The target is a LuxR family transcriptional regulator.

Target sequence: MEAHRPILAPEDEVPFRLAQLLLLLDAVAGQGAGGASLERIGYYDFLSANPFLVVPAEGREASLLRLAGFDPQVLAYASSSQRFTSRRERIQHDLSLLVAYGCCQVHNSGGVLAYSITMDGQLLSAQFTATYASSFSTAASIVVRRLRKLSDKRLREQTAHWLRPDGGGGPAAALMSVLGPAPRTSAAPWEG

Starting minibinder: MKKKKIIKIVKKLAKKYGTKNVGAIVFFLLLFVFENDDDDDDDDDDDDVDTLIRIIVFFFDDP

Predicted structure:
């Protein structure tokens, strides 16, 4: 039994959330991105905990995720839509703490604030070697790699589609309303 | 004000997890201390350490 599945609320503890965000930011940096907006981090955070929403059930990536302990029949975080409706404010606060501690930096990218891991943050995240941290890093890397090419608009639309089975107006709609659109120039329709 | 409590907790955690992870433990401790304002002068240090240890096992291997 994988301990600490969704009935345990370790995410109520700031250190847990910051460590997990740091692993996510490290995965973003590892994919060559210069950072991610608050909205993208929100999607990446949720999808990295539920990577089979993004990754088909077959193939090399699915095999890696199963070896890391993920189950395509289990949806983490979705059991409490109210926790997800306040998630943007929580992630923003947590990122501000990482910035204050020198593990994350903020810069303007095309009129939208982008967050990226610092060298100190990378050194700290490298010490997170336990099974949970390794499994989350694996999922985050796969999710970010698959989604980094989508515009914010496409990512928002795709995420709403993946959460459609919850009744269309349930957790997916709440998630989209909390995260909102990020940049006004997110669409690159001619690039696909 | 909080530095004496931090040093005490760091020593307890270093005994539990060894000195190899002290830097990361200090980082988590600082976050926990600044987040938790109700650990004034009481002897709930052991409760704070136990709570932090439950979080640490997600990220640091058992020594």
């Amino acid at each position: 039994m994988e301990a600490h599945r969704p009935i345990l609320a370790p995410e109520d503890e700031v250190p847990f959330r910051l460590a997990q965000l740091l692993l996510l930011l490290d995965a973003v940096a590892g994919q060559g991105a210069g950072g991610a907006s608050l909205e993208r981090i929100g999607y990446y955070d949720f999808l990295s905990a539920n990577p089979f929403l993004v990754v088909p059930a077959e193939g090399r990536e699915a095999s890696l995720l199963r070896l890391a302990g993920f189950d395509p029949q289990v949806l983490a975080y979705a059991s409490s839509s109210q926790r997800f409706t306040s998630r943007r404010e929580r992630i923003q606060h947590d990122l501000s703490l990482l910035v204050a501690y020198g593990c994350c930096q903020v810069h303007n990218s095309g009129g939208v604030l982008a967050y990226s891991i610092t060298m100190d943050g990378q050194l700290l995240s490298a010490q997170f070697t336990a099974t949970y941290a390794s499994s989350f890093s694996t999922a985050a890397s796969i999710v970010v790699r698959r989604l980094r090419k989508l515009s914010d608009k496409r990512l928002r639309e795709q995420t709403a589609h993946w959460l459609r089975p919850d009744g269309g107006g349930g957790p997916a709609a709440a998630l989209m309303s909390v995260l909102g659109p990020a940049p006004r120039t997110s669409a690159a329709p001619w690039e696909g | 004000m909080k530095k004496k409590k931090i040093i005490k907790i760091v020593k307890k955690l270093a005994k539990k997890y060894g000195t190899k992870n002290v830097g990361a433990i200090v980082f988590f401790l600082l976050l926990f201390v600044f987040e938790n304002d109700d650990d004034d002068d009481d002897d709930d240090d052991d409760d704070d350490v136990d709570t932090l240890i439950r979080i640490i096992v997600f990220f640091f291997d058992d020594p």

Every structure and binding effect described here was predicted by computer, not measured in a laboratory.

We began with the swap L30R, in the binder's second helix, where L30 made no steady contact with the target. The variant was predicted to bind better and became the working design. R30 made no steady contact either, but the binder shifted. Its F32 left the target's P15 for a hydrophobic patch including L18, A19 and L98, while its L31 and E35 let go of the target's L18 and V14, respectively. Any benefit from the arginine was probably indirect.

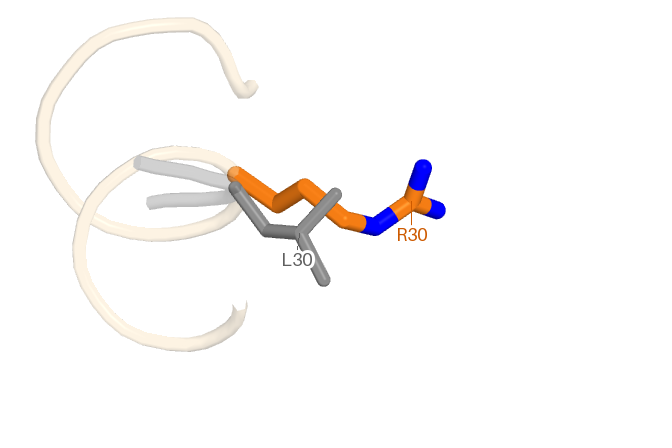
L30R, with the old binder laid onto the new pose, the old side chain gray and the new one orange; target residues are blue in the close-ups, but none is near enough to appear here. Only one of the repeated predictions is pictured each time, with dashes for its possible hydrogen bonds; a bond that most other predictions lack is treated as absent in the text.

Next came F60W, in the loop after the binder's third helix, where F60 rested against the target's Q127 and F128. Computed binding went down sharply, and the variant had no reliable placement on the target. Tryptophan's double ring may have been too bulky for this spot.

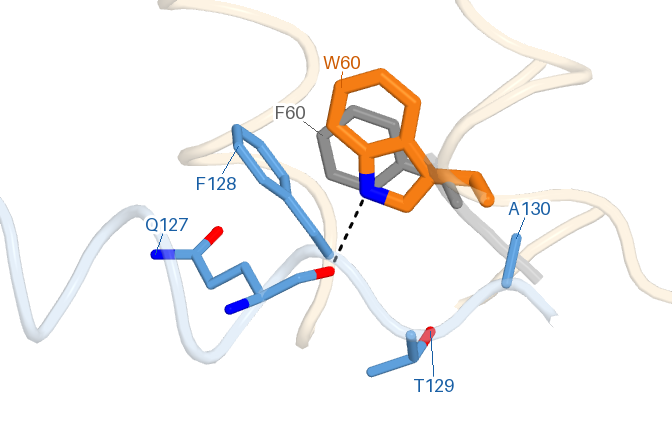
F60W, with target residues Q127, F128, T129 and A130.

Back in the second helix, F32Y added a hydroxyl to a ring that lay among the target's L18, A19, L22, L98, Y101, C103 and L124. Predicted affinity decreased. The binder moved, leaving Y32 only grazing the target's P15, and new target contacts from its F27 and L31 evidently did not compensate. Burying a hydroxyl without a hydrogen-bond partner is costly, which may be why the ring left that largely nonpolar patch.

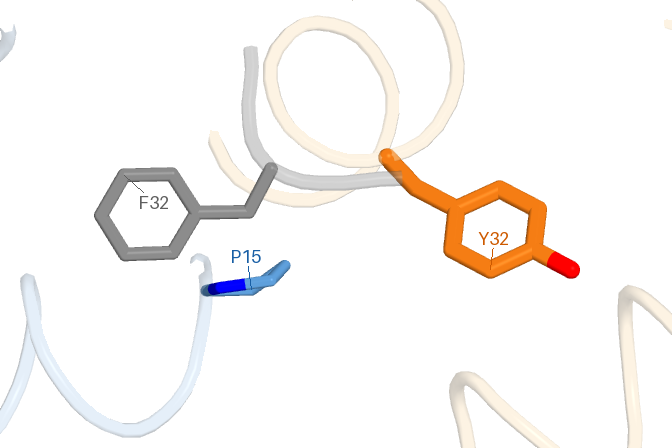
F32Y beside the target's P15, with the old binder laid onto the new pose.

The swap F59R fell in the binder's third helix. F59 nestled among the target's F16, A19, Q20, L23, F128 and Y132, and its backbone hydrogen-bonded to the backbones of the target's T129 and A130. This variant was predicted to bind far worse, with no dependable pose. A mostly hydrophobic pocket would likely offer little to arginine's charge.

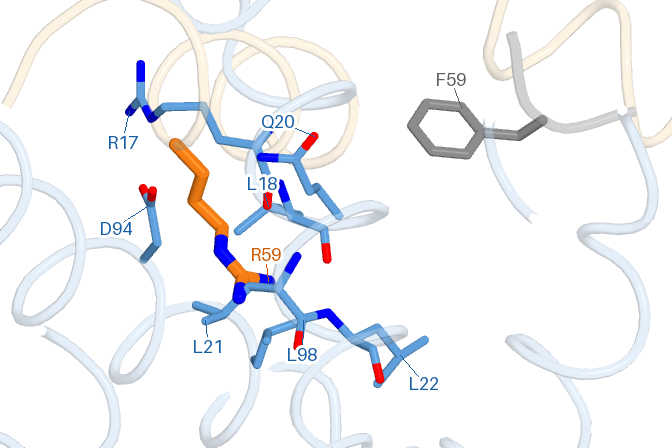
F59R laid onto the earlier pose, with target residues including R17, L18, Q20 and D94.

F59Y changed that same pocket-filling phenylalanine by just a hydroxyl. Predicted affinity decreased steeply, and the binding position was again uncertain. So an aromatic ring was not enough, perhaps because the pocket had neither room nor a polar partner for the added group.

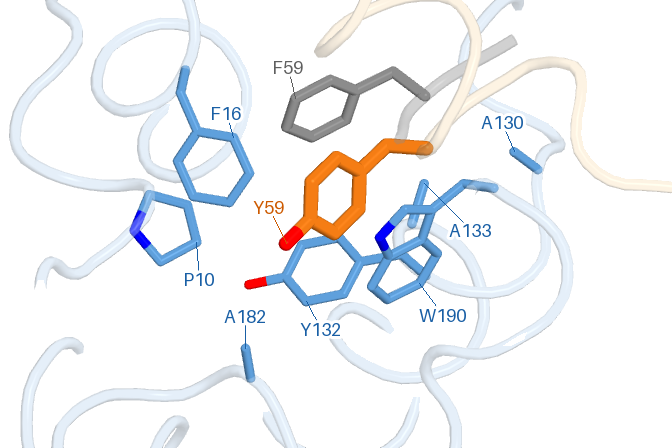
F59Y laid onto the earlier pose, with target residues including P10, F16, A130 and Y132.

One position earlier, we had F58V. The binder's F58 lay against the target's P10, F16 and Y132, with a backbone hydrogen bond to the backbone of A133. Computed binding went down a long way, and no trustworthy complex emerged. Valine was probably too short to replace a broad ring lying against proline and aromatic side chains.

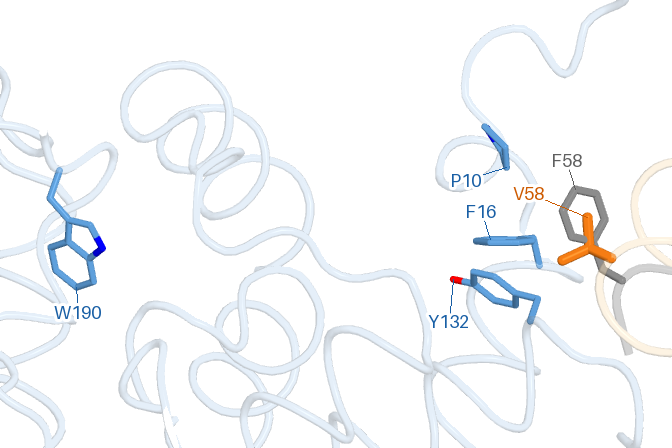
F58V, with target residues P10, F16, Y132 and W190.

L31I moved the branch point of a second-helix side chain that touched only the target's Y101. Predicted affinity stayed about the same, and the swap was not kept. In a shifted pose, I31 reached the target's V14, P15 and L18 as well as Y101, and the binder's E35 regained V14. But the binder's F32 lost the target's L18, A19 and L98, so gains and losses may have cancelled.

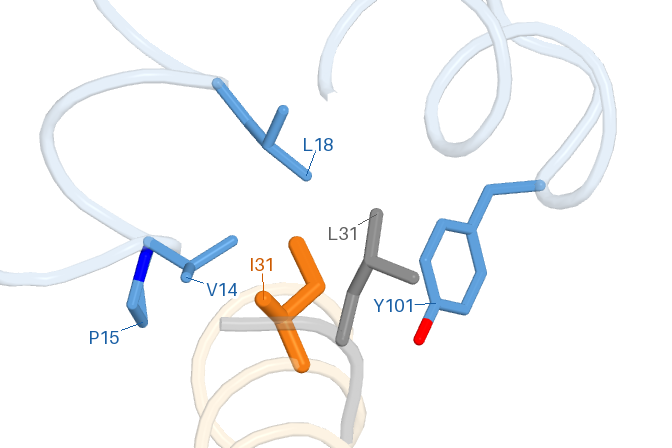
L31I, with target residues V14, P15, L18 and Y101 and the old binder laid onto the new pose.

With F59V, we returned to the ring enclosed by the target's F16, L23, F128 and their neighbors. The variant was predicted to bind much worse and could not be placed with confidence. Valine kept the hydrophobic character but presumably left much of the pocket empty. Taken with arginine and tyrosine, this suggested a site that selected for both shape and nonpolar chemistry.

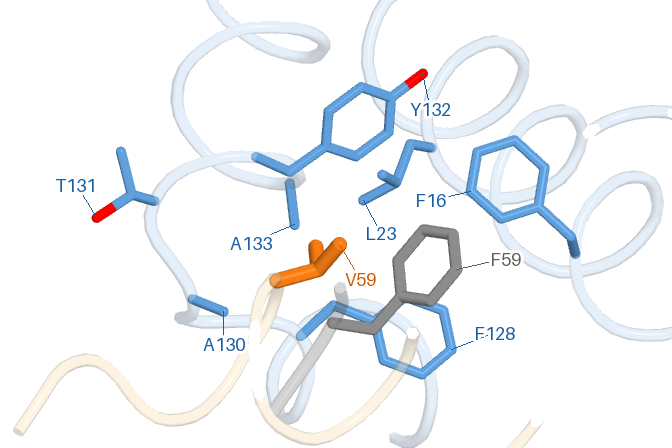
F59V laid onto the earlier pose, with target residues including F16, L23, F128 and Y132.

E35M replaced a second-helix glutamate that leaned on the target's Y101. Computed binding went down. M35 met the target's V14 as the binder shifted, bringing its R30 onto the target's Y101 and its L31 onto P15 and L18, while its F32 left the hydrophobic patch. That trade may have been unfavorable, though the contacts alone did not settle why.

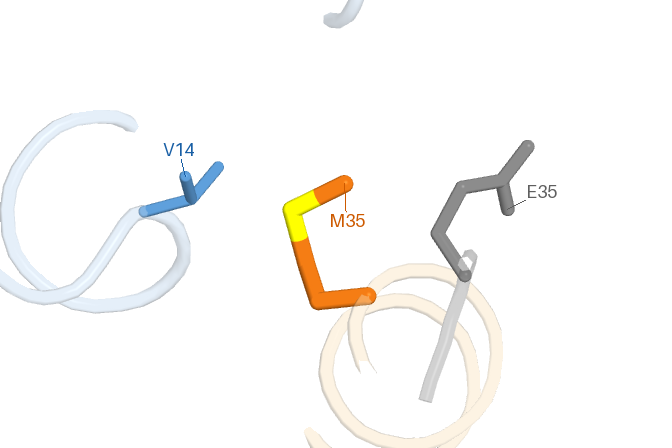
E35M beside the target's V14, with the old binder laid onto the new pose.

Then L31V shortened the binder's leucine whose only partner was the target's Y101. Predicted affinity increased greatly, and this variant, carrying L30R and L31V, became the working design. V31 touched the target's V14, P15, L18 and Y101, and the binder's F32 left its patch, just as with isoleucine. This time, however, the binder's A24 also gained a backbone hydrogen bond to the target's Q127, and its F27 settled against the target's L18 and Y101. One carbon fewer than isoleucine may have let the whole helix sit more snugly.

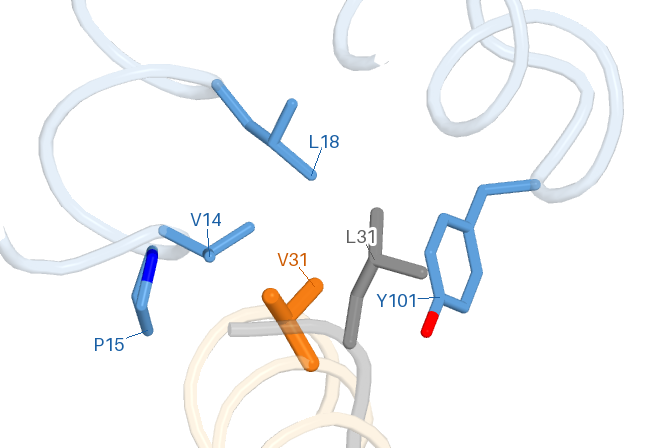
L31V, with target residues V14, P15, L18 and Y101 and the old binder laid onto the new pose.

R54Q removed a positive charge from the binder's third helix, where R54 had no lasting contact with the target. Computed binding went down substantially. Q54 picked up the target's L8, and the binder's F32 touched the target's P15, so the contacts did not explain the loss. The arginine might have mattered for longer-range electrostatics or for the fold of this aspartate-rich binder.

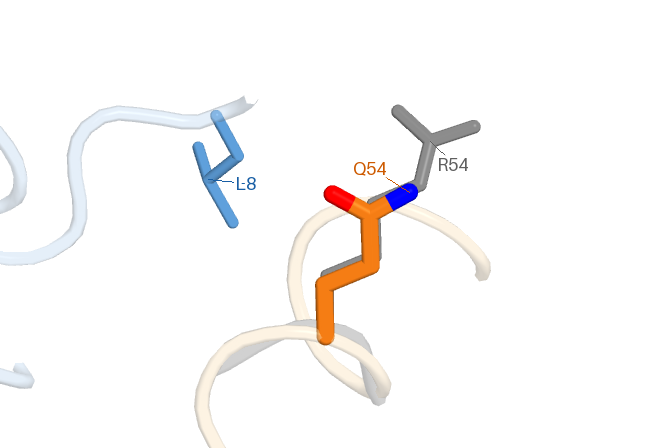
R54Q, with the target's L8.

F58Y put a hydroxyl on the binder ring facing the target's P10, F16 and Y132. The variant was predicted to bind worse. Y58 kept those partners and the backbone hydrogen bond to the target's A133, and the binder's F32 and F60 added contacts with the target's P15 and Q127, respectively. Unlike valine, tyrosine preserved the pose, which suggested that the ring mattered. Its hydroxyl may have given up water without gaining a partner.

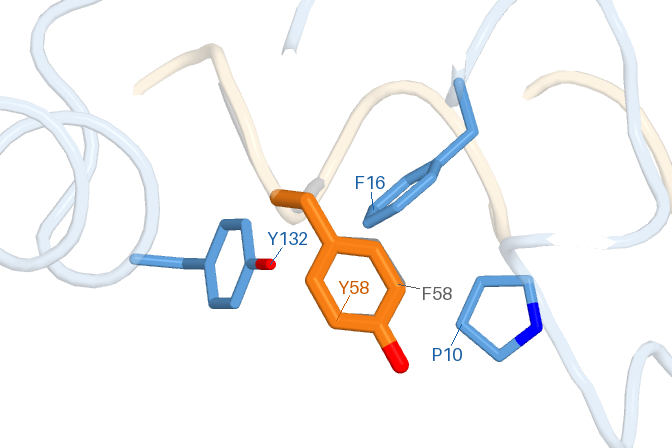
F58Y, with target residues P10, F16 and Y132.

In the binder's end loop, D61P replaced an aspartate that touched the target's T129 and hydrogen-bonded both to it and to the backbone of A130. Predicted affinity decreased. P61 still lay against both residues, and the binder's F60 reached the target's Q127, but the hydrogen bonds were gone. Proline has no polar side chain to supply them, which was the likely cost.

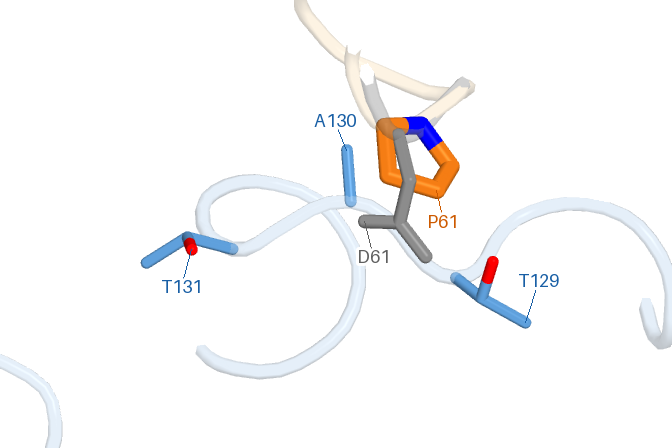
D61P, with target residues T129, A130 and T131.

Next door, F60L exchanged a ring that by now touched only the target's F128 for a smaller aliphatic side chain. Computed binding went up, and the swap joined the working design. L60 contacted both Q127 and F128 of the target, while the binder's F59 regained the target's Q20 and Y132. Given the result with tryptophan, less bulk here plausibly allowed F59 to seat more fully.

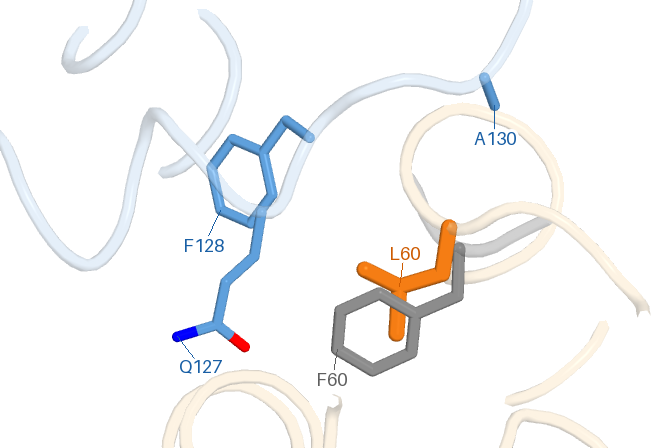
F60L, with target residues Q127, F128 and A130.

F28E introduced a charge into the second helix, where the binder's F28 covered the target's P15, A19 and F128. This variant was predicted to bind far worse, and no convincing pose was found. Glutamate would have removed the ring's packing and put a carboxylate against nonpolar surface, a likely double penalty.

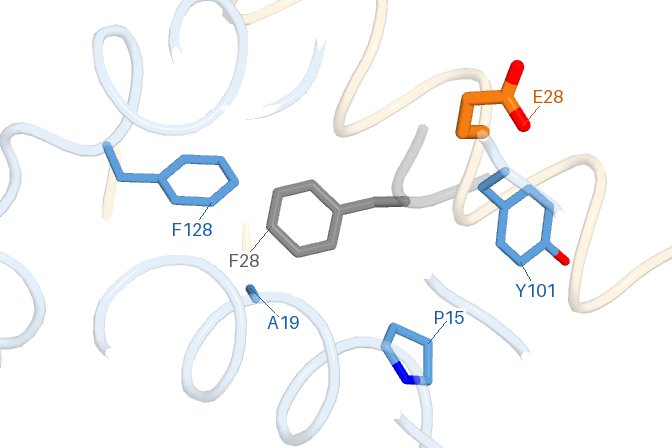
F28E laid onto the earlier pose, with target residues P15, A19, Y101 and F128.

The best design overall thus carried L30R, L31V and F60L. It had a confidently modelled interface and was predicted to bind far better than the starting minibinder.

Final sequence: MKKKKIIKIVKKLAKKYGTKNVGAIVFFLRVFVFENDDDDDDDDDDDDVDTLIRIIVFFLDDP

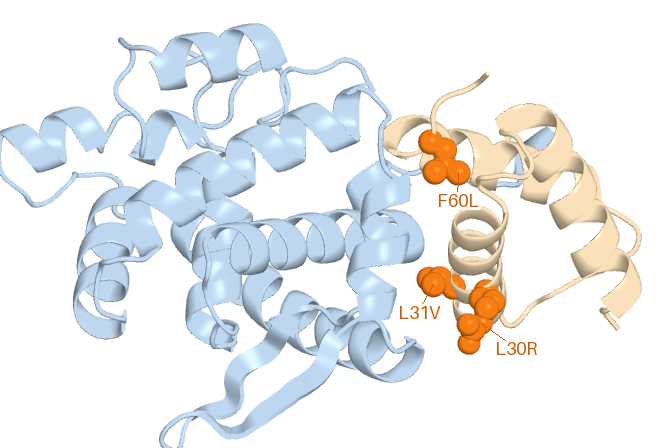
The whole final complex, with the target pale blue, the binder pale orange and the side chains that differ from the start as orange spheres.

So what did this target want? The predictions favored a largely hydrophobic face built from two binder helices. On the third helix, they favored phenylalanine at 59, in the target's pocket around F16, L23 and F128, and at 58, against P10, F16 and Y132, each backed by backbone hydrogen bonds. The binder's I55, never varied, also covered the target's E13, P15 and F16.

On the second helix, they favored F28 over the target's P15, A19 and F128, and a compact valine at 31 against V14, P15, L18 and Y101, supported by the binder's A24 and F27. Arginine was preferred to leucine at 30, where it ended up against the target's Y101. In the loop, the preference was for a medium-sized hydrophobic residue at 60 and a hydrogen-bonding aspartate at 61, facing the target's T129.

The predictions argued against charge at binder positions 28 and 59, valine or tyrosine at 58 and 59, tryptophan at 60 and proline at 61. Tyrosine at 32 and methionine at 35 were disfavored in the earlier pose. They also favored keeping R54, a reminder that a residue with no steady target contact may still be costly to change.